The starting design is a nanobody of 116 residues, set against the 30S ribosomal protein S5 alanine N-acetyltransferase of an unclassified Vibrio. Its three CDR loops and part of its framework lie over the target's N-terminus and neighboring loops. All structures and outcomes here are computed, and none has been tested experimentally.

Target sequence: MWRDFKFHSMNLRNGDVQVRLAKKEDSKLISDYFTRNREYLRPWEPVREEAFFTEQGWKKKLIKLTELHALNLGFYCLIIDLPSGKMLGTVSFSNVVRFPLHSCNVGYSLDKEAQGRGTMRKALKLACEWMFSEQNMHRISASYMPHNNRSESVLMANGFHSVGYAKEYLLIDGKWQDHKLTALINPNWRENND

Starting design: QVQLQESGGGLVQAGGSLRLSCAASGNSVRNLLVGWYRQAPGKEREFVAGIYYRNISYADSVKGRFTISRDNAKNTVYLQMNSLKPEDTAVYYCAAYDFNTRKEYWGQGTQVTVSS

Residues are numbered sequentially along each chain, without an antibody numbering scheme. The target presents a largely hydrophobic patch of Met1, Trp2, Phe5 and Phe7, covered by binder residues including Leu33, Tyr37, Phe47, Tyr52 and Tyr97. Nearby, the binder's Asn100 hydrogen-bonds to the backbone of target Arg98 and Phe99, and its Arg30 forms a salt bridge with target Glu191. Each step mutates the running best, initially this design.

The first step combines Tyr53 to Leu in CDR2 with Phe99 to Leu and Arg102 to Gln in CDR3. Benchmarked against the running best, the variant ranks lower for predicted binding. Originally, Tyr53 rests on target His102 and Asn136, the binder's Phe99 on target Phe7, Leu71 and Asn72, and Arg102 on target Leu73. The variant has no reliable placement. Losing two aromatic rings may cost packing, but the three effects cannot be separated.

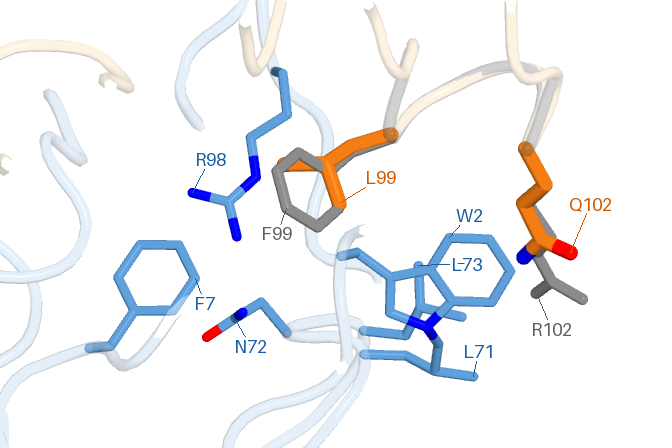
Phe99 to Leu and Arg102 to Gln, overlaid on the earlier pose near target Phe7, Leu71, Asn72 and Leu73, with old side chains gray, new ones orange and target residues blue. Only one of the repeated predictions is pictured each time, with dashes for its possible hydrogen bonds; the text counts only contacts that most of the models share.

For the binder carrying Tyr52 to Phe, the modelled association is disfavored relative to the running best. This CDR2 tyrosine packs against target Phe5 and Phe7 and hydrogen-bonds to target Arg98. Phenylalanine keeps the ring but lacks the hydroxyl, and the pose becomes uncertain, suggesting that the hydrogen bond helps in this setting.

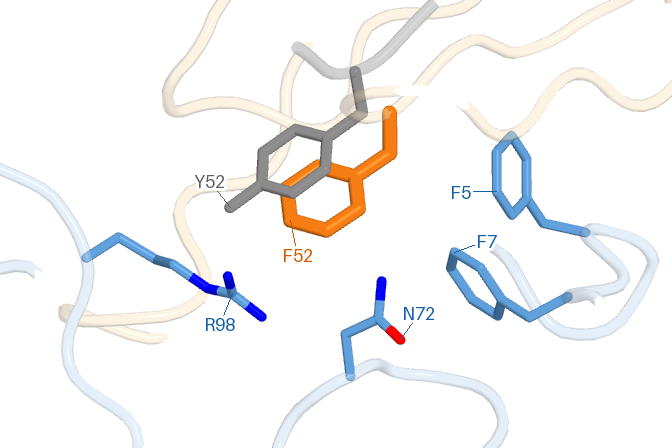
Tyr52 to Phe beside target Phe5, Phe7 and Arg98.

With Asn31 to Ala, Tyr52 to Glu and Tyr97 to Asp together, binding is predicted to be weaker than the running best's. Asn31, in CDR1, lies against target Phe99, while Tyr97, in CDR3, covers target Met1 and Trp2. No dependable pose emerges. Two carboxylates would be costly to bury against the hydrophobic patch, although no single mutation can be blamed.

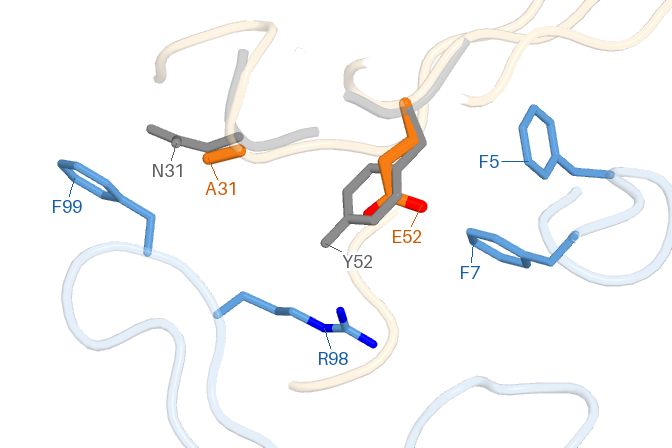
Tyr52 to Glu and Asn31 to Ala, overlaid on the earlier pose near target Phe5, Phe7, Arg98 and Phe99.

The predicted binding call for Val34 to Thr, Ile51 to Pro and Arg102 to Glu is a loss. Val34 and Ile51 only graze target Met1 and Phe5, respectively, and Arg102 leans on target Leu73. The variant cannot be placed with confidence. Proline may distort the base of CDR2, or the charge reversal may be unwelcome. The starting design remains the running best.

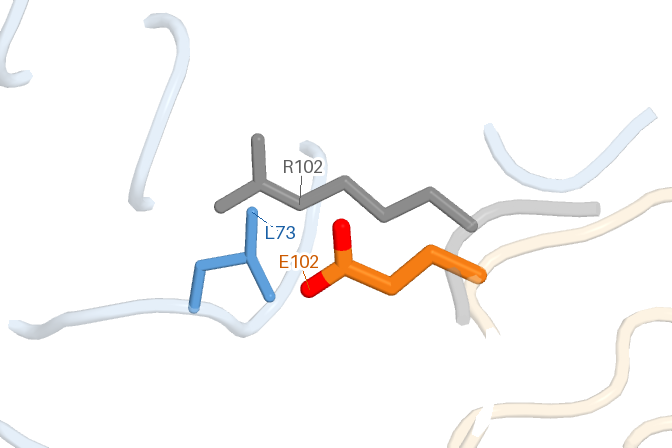
Arg102 to Glu, overlaid on the earlier pose beside target Leu73.

The joint effect of Tyr52 to Phe, Asn55 to Gln and Tyr97 to Phe is that predicted binding gets much stronger. Phe52 still packs on target Phe5 and Phe7, without the hydrogen bond to Arg98. In CDR2, Gln55 gives up asparagine's contact with target Phe7 but keeps the hydrogen bond to the backbone of target Glu134. It also packs on target His8 and bonds to its backbone, plausibly through its longer reach. Phe97 retains target Trp2 and leaves Met1.

Neighbors adjust too: the binder's Tyr53 trades target His102 for Glu134, and its Phe99 trades target Leu71 for Leu73 and Arg98. Since Tyr52 to Phe alone was unfavorable, at least one of its companions must matter. All three mutations are carried forward.

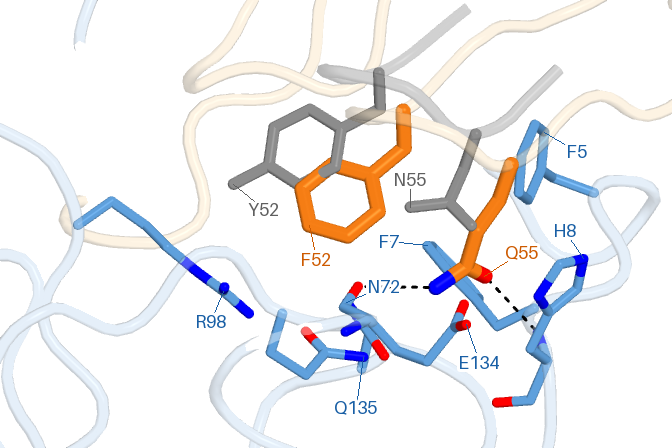
Asn55 to Gln and Tyr52 to Phe among target Phe5, Phe7, His8, Arg98 and Glu134.

If Phe97 to Leu is introduced, binding is predicted to improve. Both side chains pack on target Trp2, so the contacts do not explain the gain. A smaller, branched hydrophobic group may simply fit the indole better. Leu97 joins the running best.

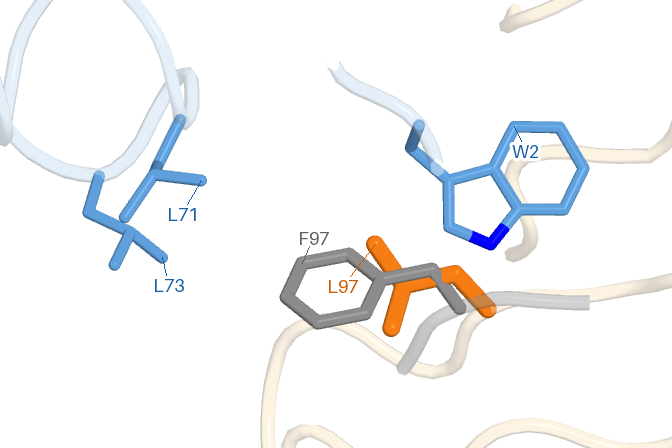
Phe97 to Leu near target Trp2, Leu71 and Leu73.

Against this running best, Phe52 to Tyr ranks far lower for predicted binding. Phe52 now touches target Phe5, Phe7 and Arg98, whereas tyrosine keeps only Arg98. The binder's Tyr37 and Ala95 also lose target Trp2, while new contacts form with target Asn192. The hydroxyl that seemed useful at the start apparently no longer fits once positions 55 and 97 have changed. A residue's value depends on its neighbors, and Phe52 stays.

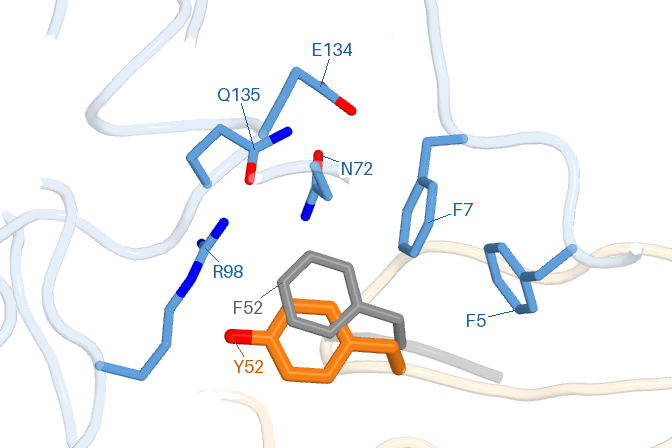
Phe52 to Tyr beside target Phe5, Phe7 and Arg98.

With Ile51 to Tyr, the modelled association is strongly disfavored. Isoleucine only brushes target Phe5, and tyrosine adds just glancing contact with target Phe7 and Asp194. The binder gains contacts elsewhere, with target Leu71, Asn192 and Asn193, but its Gln55 loses target His8 and its Phe99 loses target Phe7. The bulky ring probably shifts the loops away from more valuable interactions.

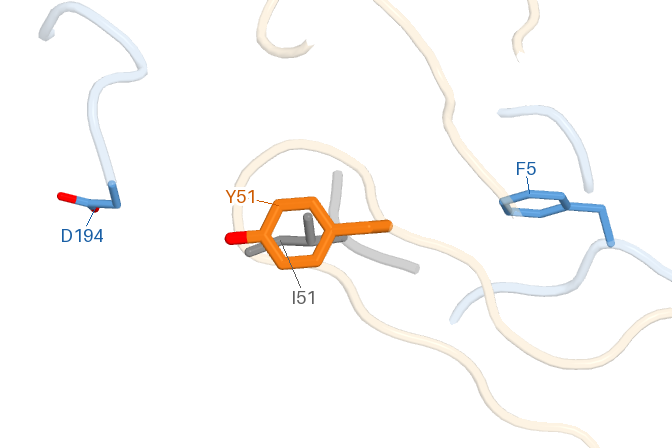
Ile51 to Tyr with target Phe5 and Asp194.

For Ile51 to Val, Phe52 to Met and Glu104 to Tyr combined, binding is expected to be much weaker. The step shortens a marginal contact at 51, replaces the ring lying on target Phe5, Phe7 and Arg98, and alters a CDR3 residue that packs on target Met1. No trustworthy pose results. Flexible methionine may be a poor substitute for a flat ring, but it is not tested alone.

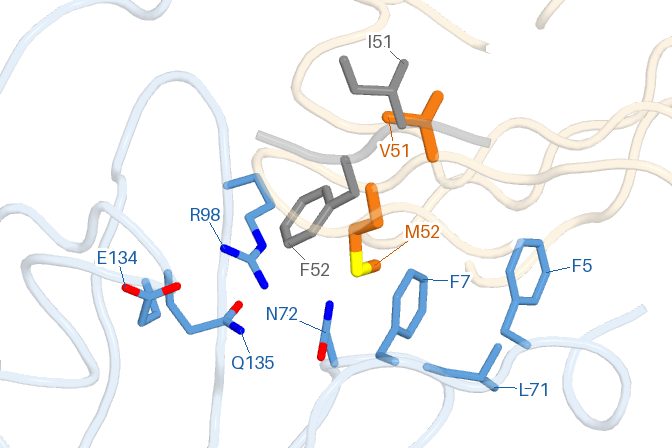
Phe52 to Met and Ile51 to Val near target Phe5, Phe7 and Arg98.

The computed binding call for Phe99 to Leu, this time alone, is a large loss. The binder's phenylalanine spans target Phe7, Asn72 and Arg98. Leucine keeps Arg98 and picks up target Leu73 but loses the other two. Hydrophobicity alone seems insufficient here, and the ring's breadth probably matters.

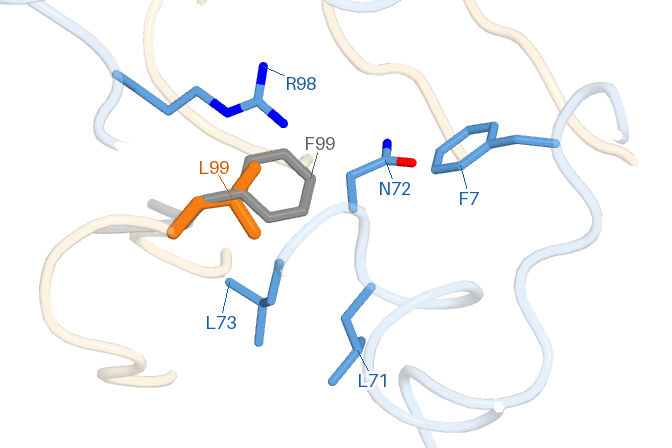
Phe99 to Leu among target Phe7, Asn72, Leu73 and Arg98.

The predicted effect of Asn100 to Tyr is that binding gets much weaker. This CDR3 asparagine packs on target Arg98 and hydrogen-bonds to the backbone of target Arg98 and Phe99. With tyrosine, the binder's position becomes uncertain. A compact amide suits exposed backbone, and a large ring presumably cannot reproduce its geometry.

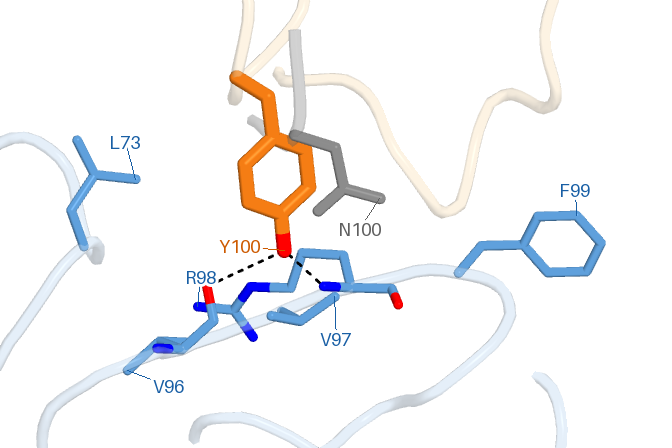
Asn100 to Tyr beside target Val97, Arg98 and Phe99.

If Gly50 to Arg is introduced, binding is predicted to weaken sharply. Gly50, at the start of CDR2, makes only faint contact with target Phe5, and the variant finds no convincing pose. Glycine may be leaving room for the target's ring, room that a long, charged side chain would fill.

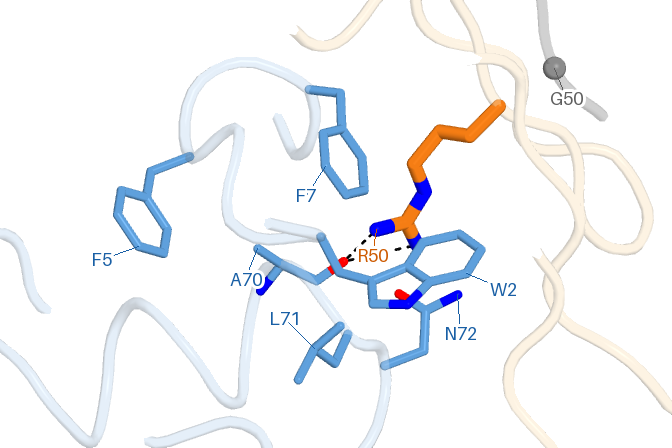
Gly50 to Arg near target Trp2, Phe5 and Phe7.

Compared with the running best, Tyr53 to Arg ranks far lower for predicted binding. The tyrosine lies against target Glu134 and Asn136. Arginine could in principle pair with that glutamate, yet no reliable complex is obtained. Packing by the ring seems to matter more than a possible charge pair.

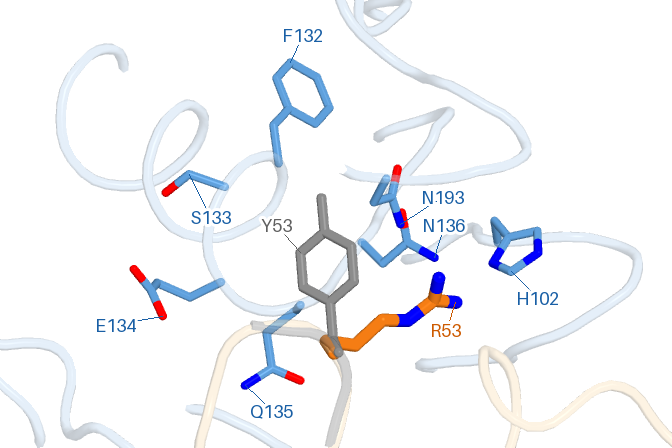
Tyr53 to Arg, overlaid on the earlier pose near target His102, Glu134 and Asn136.

For the binder carrying Phe99 to Lys, the modelled association is heavily disfavored, and the pose is doubtful. Lysine removes the ring that contacts target Phe7, Asn72 and Arg98, and may bring a positive charge close to that arginine. As with leucine, the result points to a need for an aromatic side chain.

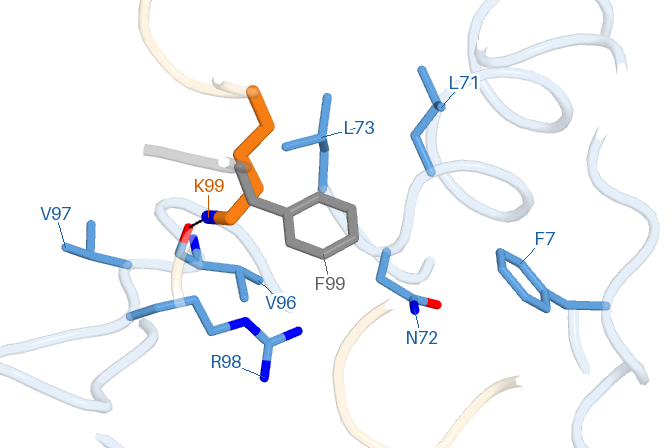
Phe99 to Lys among target Phe7, Asn72 and Arg98.

With Leu97 to Thr, binding is expected to be far weaker. Leucine packs on target Trp2, while threonine scarcely reaches Trp2 or Met1. The binder's Trp106 also loses target Met1, although its Glu104 gains a hydrogen bond to that residue's backbone. Threonine is probably too short and polar to cover the indole.

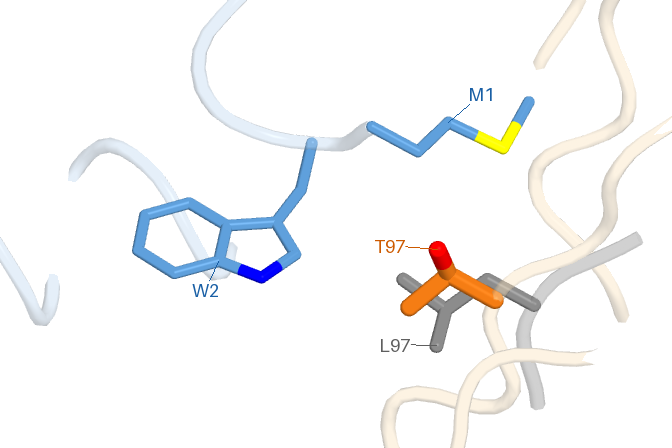
Leu97 to Thr beside target Met1 and Trp2.

The predicted binding call for Phe52 to Arg, Arg54 to Lys and Leu97 to Ser is a large loss, with no credible pose. Arg54, in CDR2, only skims target His8, Ser133, Asn193 and Asp194. The other two mutations replace hydrophobic cover for target Trp2, Phe5 and Phe7 with polar groups. They are the likelier causes, though neither is isolated.

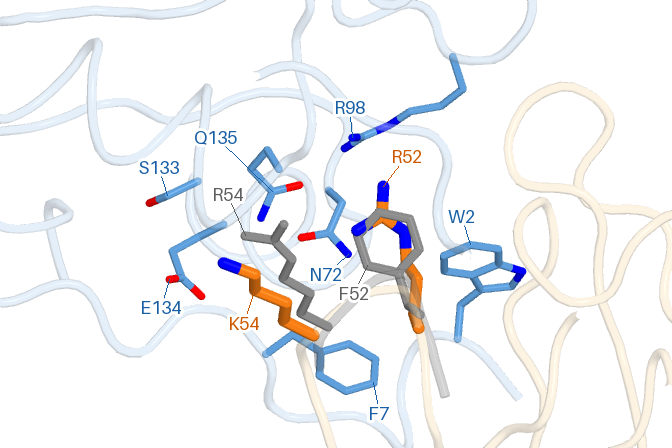
Phe52 to Arg and Arg54 to Lys near target Trp2, Phe7, Arg98 and Glu134.

The best design overall differs from the start by Tyr52 to Phe, Asn55 to Gln and Tyr97 to Leu. It is predicted to bind far better, with a confidently modelled interface.

Final design: QVQLQESGGGLVQAGGSLRLSCAASGNSVRNLLVGWYRQAPGKEREFVAGIFYRQISYADSVKGRFTISRDNAKNTVYLQMNSLKPEDTAVYYCAALDFNTRKEYWGQGTQVTVSS

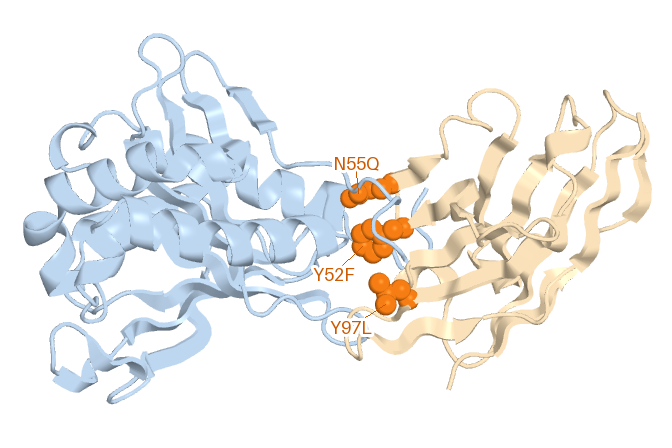
The final complex, with the target pale blue, the binder pale orange and the side chains that differ from the start as orange spheres.

For this target, the predictions favor close hydrophobic cover of its Met1, Trp2, Phe5 and Phe7, edged by hydrogen bonds to its backbone. The binder's Leu33, Tyr37 and Phe47 supply part of that cover, though they are never varied. Position 97 prefers a medium-sized hydrophobic residue, leucine, against target Trp2. Positions 52 and 99 prefer phenylalanine against target Phe7 and Arg98, with the preference at 52 appearing only after the changes at 55 and 97.

At the edges, the predictions favor tyrosine at binder position 53 and a small amide at 100, bonded to the backbone of target Arg98 and Phe99. Glutamine at 55 bonds to the backbone of target His8 and Glu134, though its separate contribution is untested. The predictions disfavor added bulk at 50, 51 and 100, positive charge at 53 and 99, and short polar residues at 97.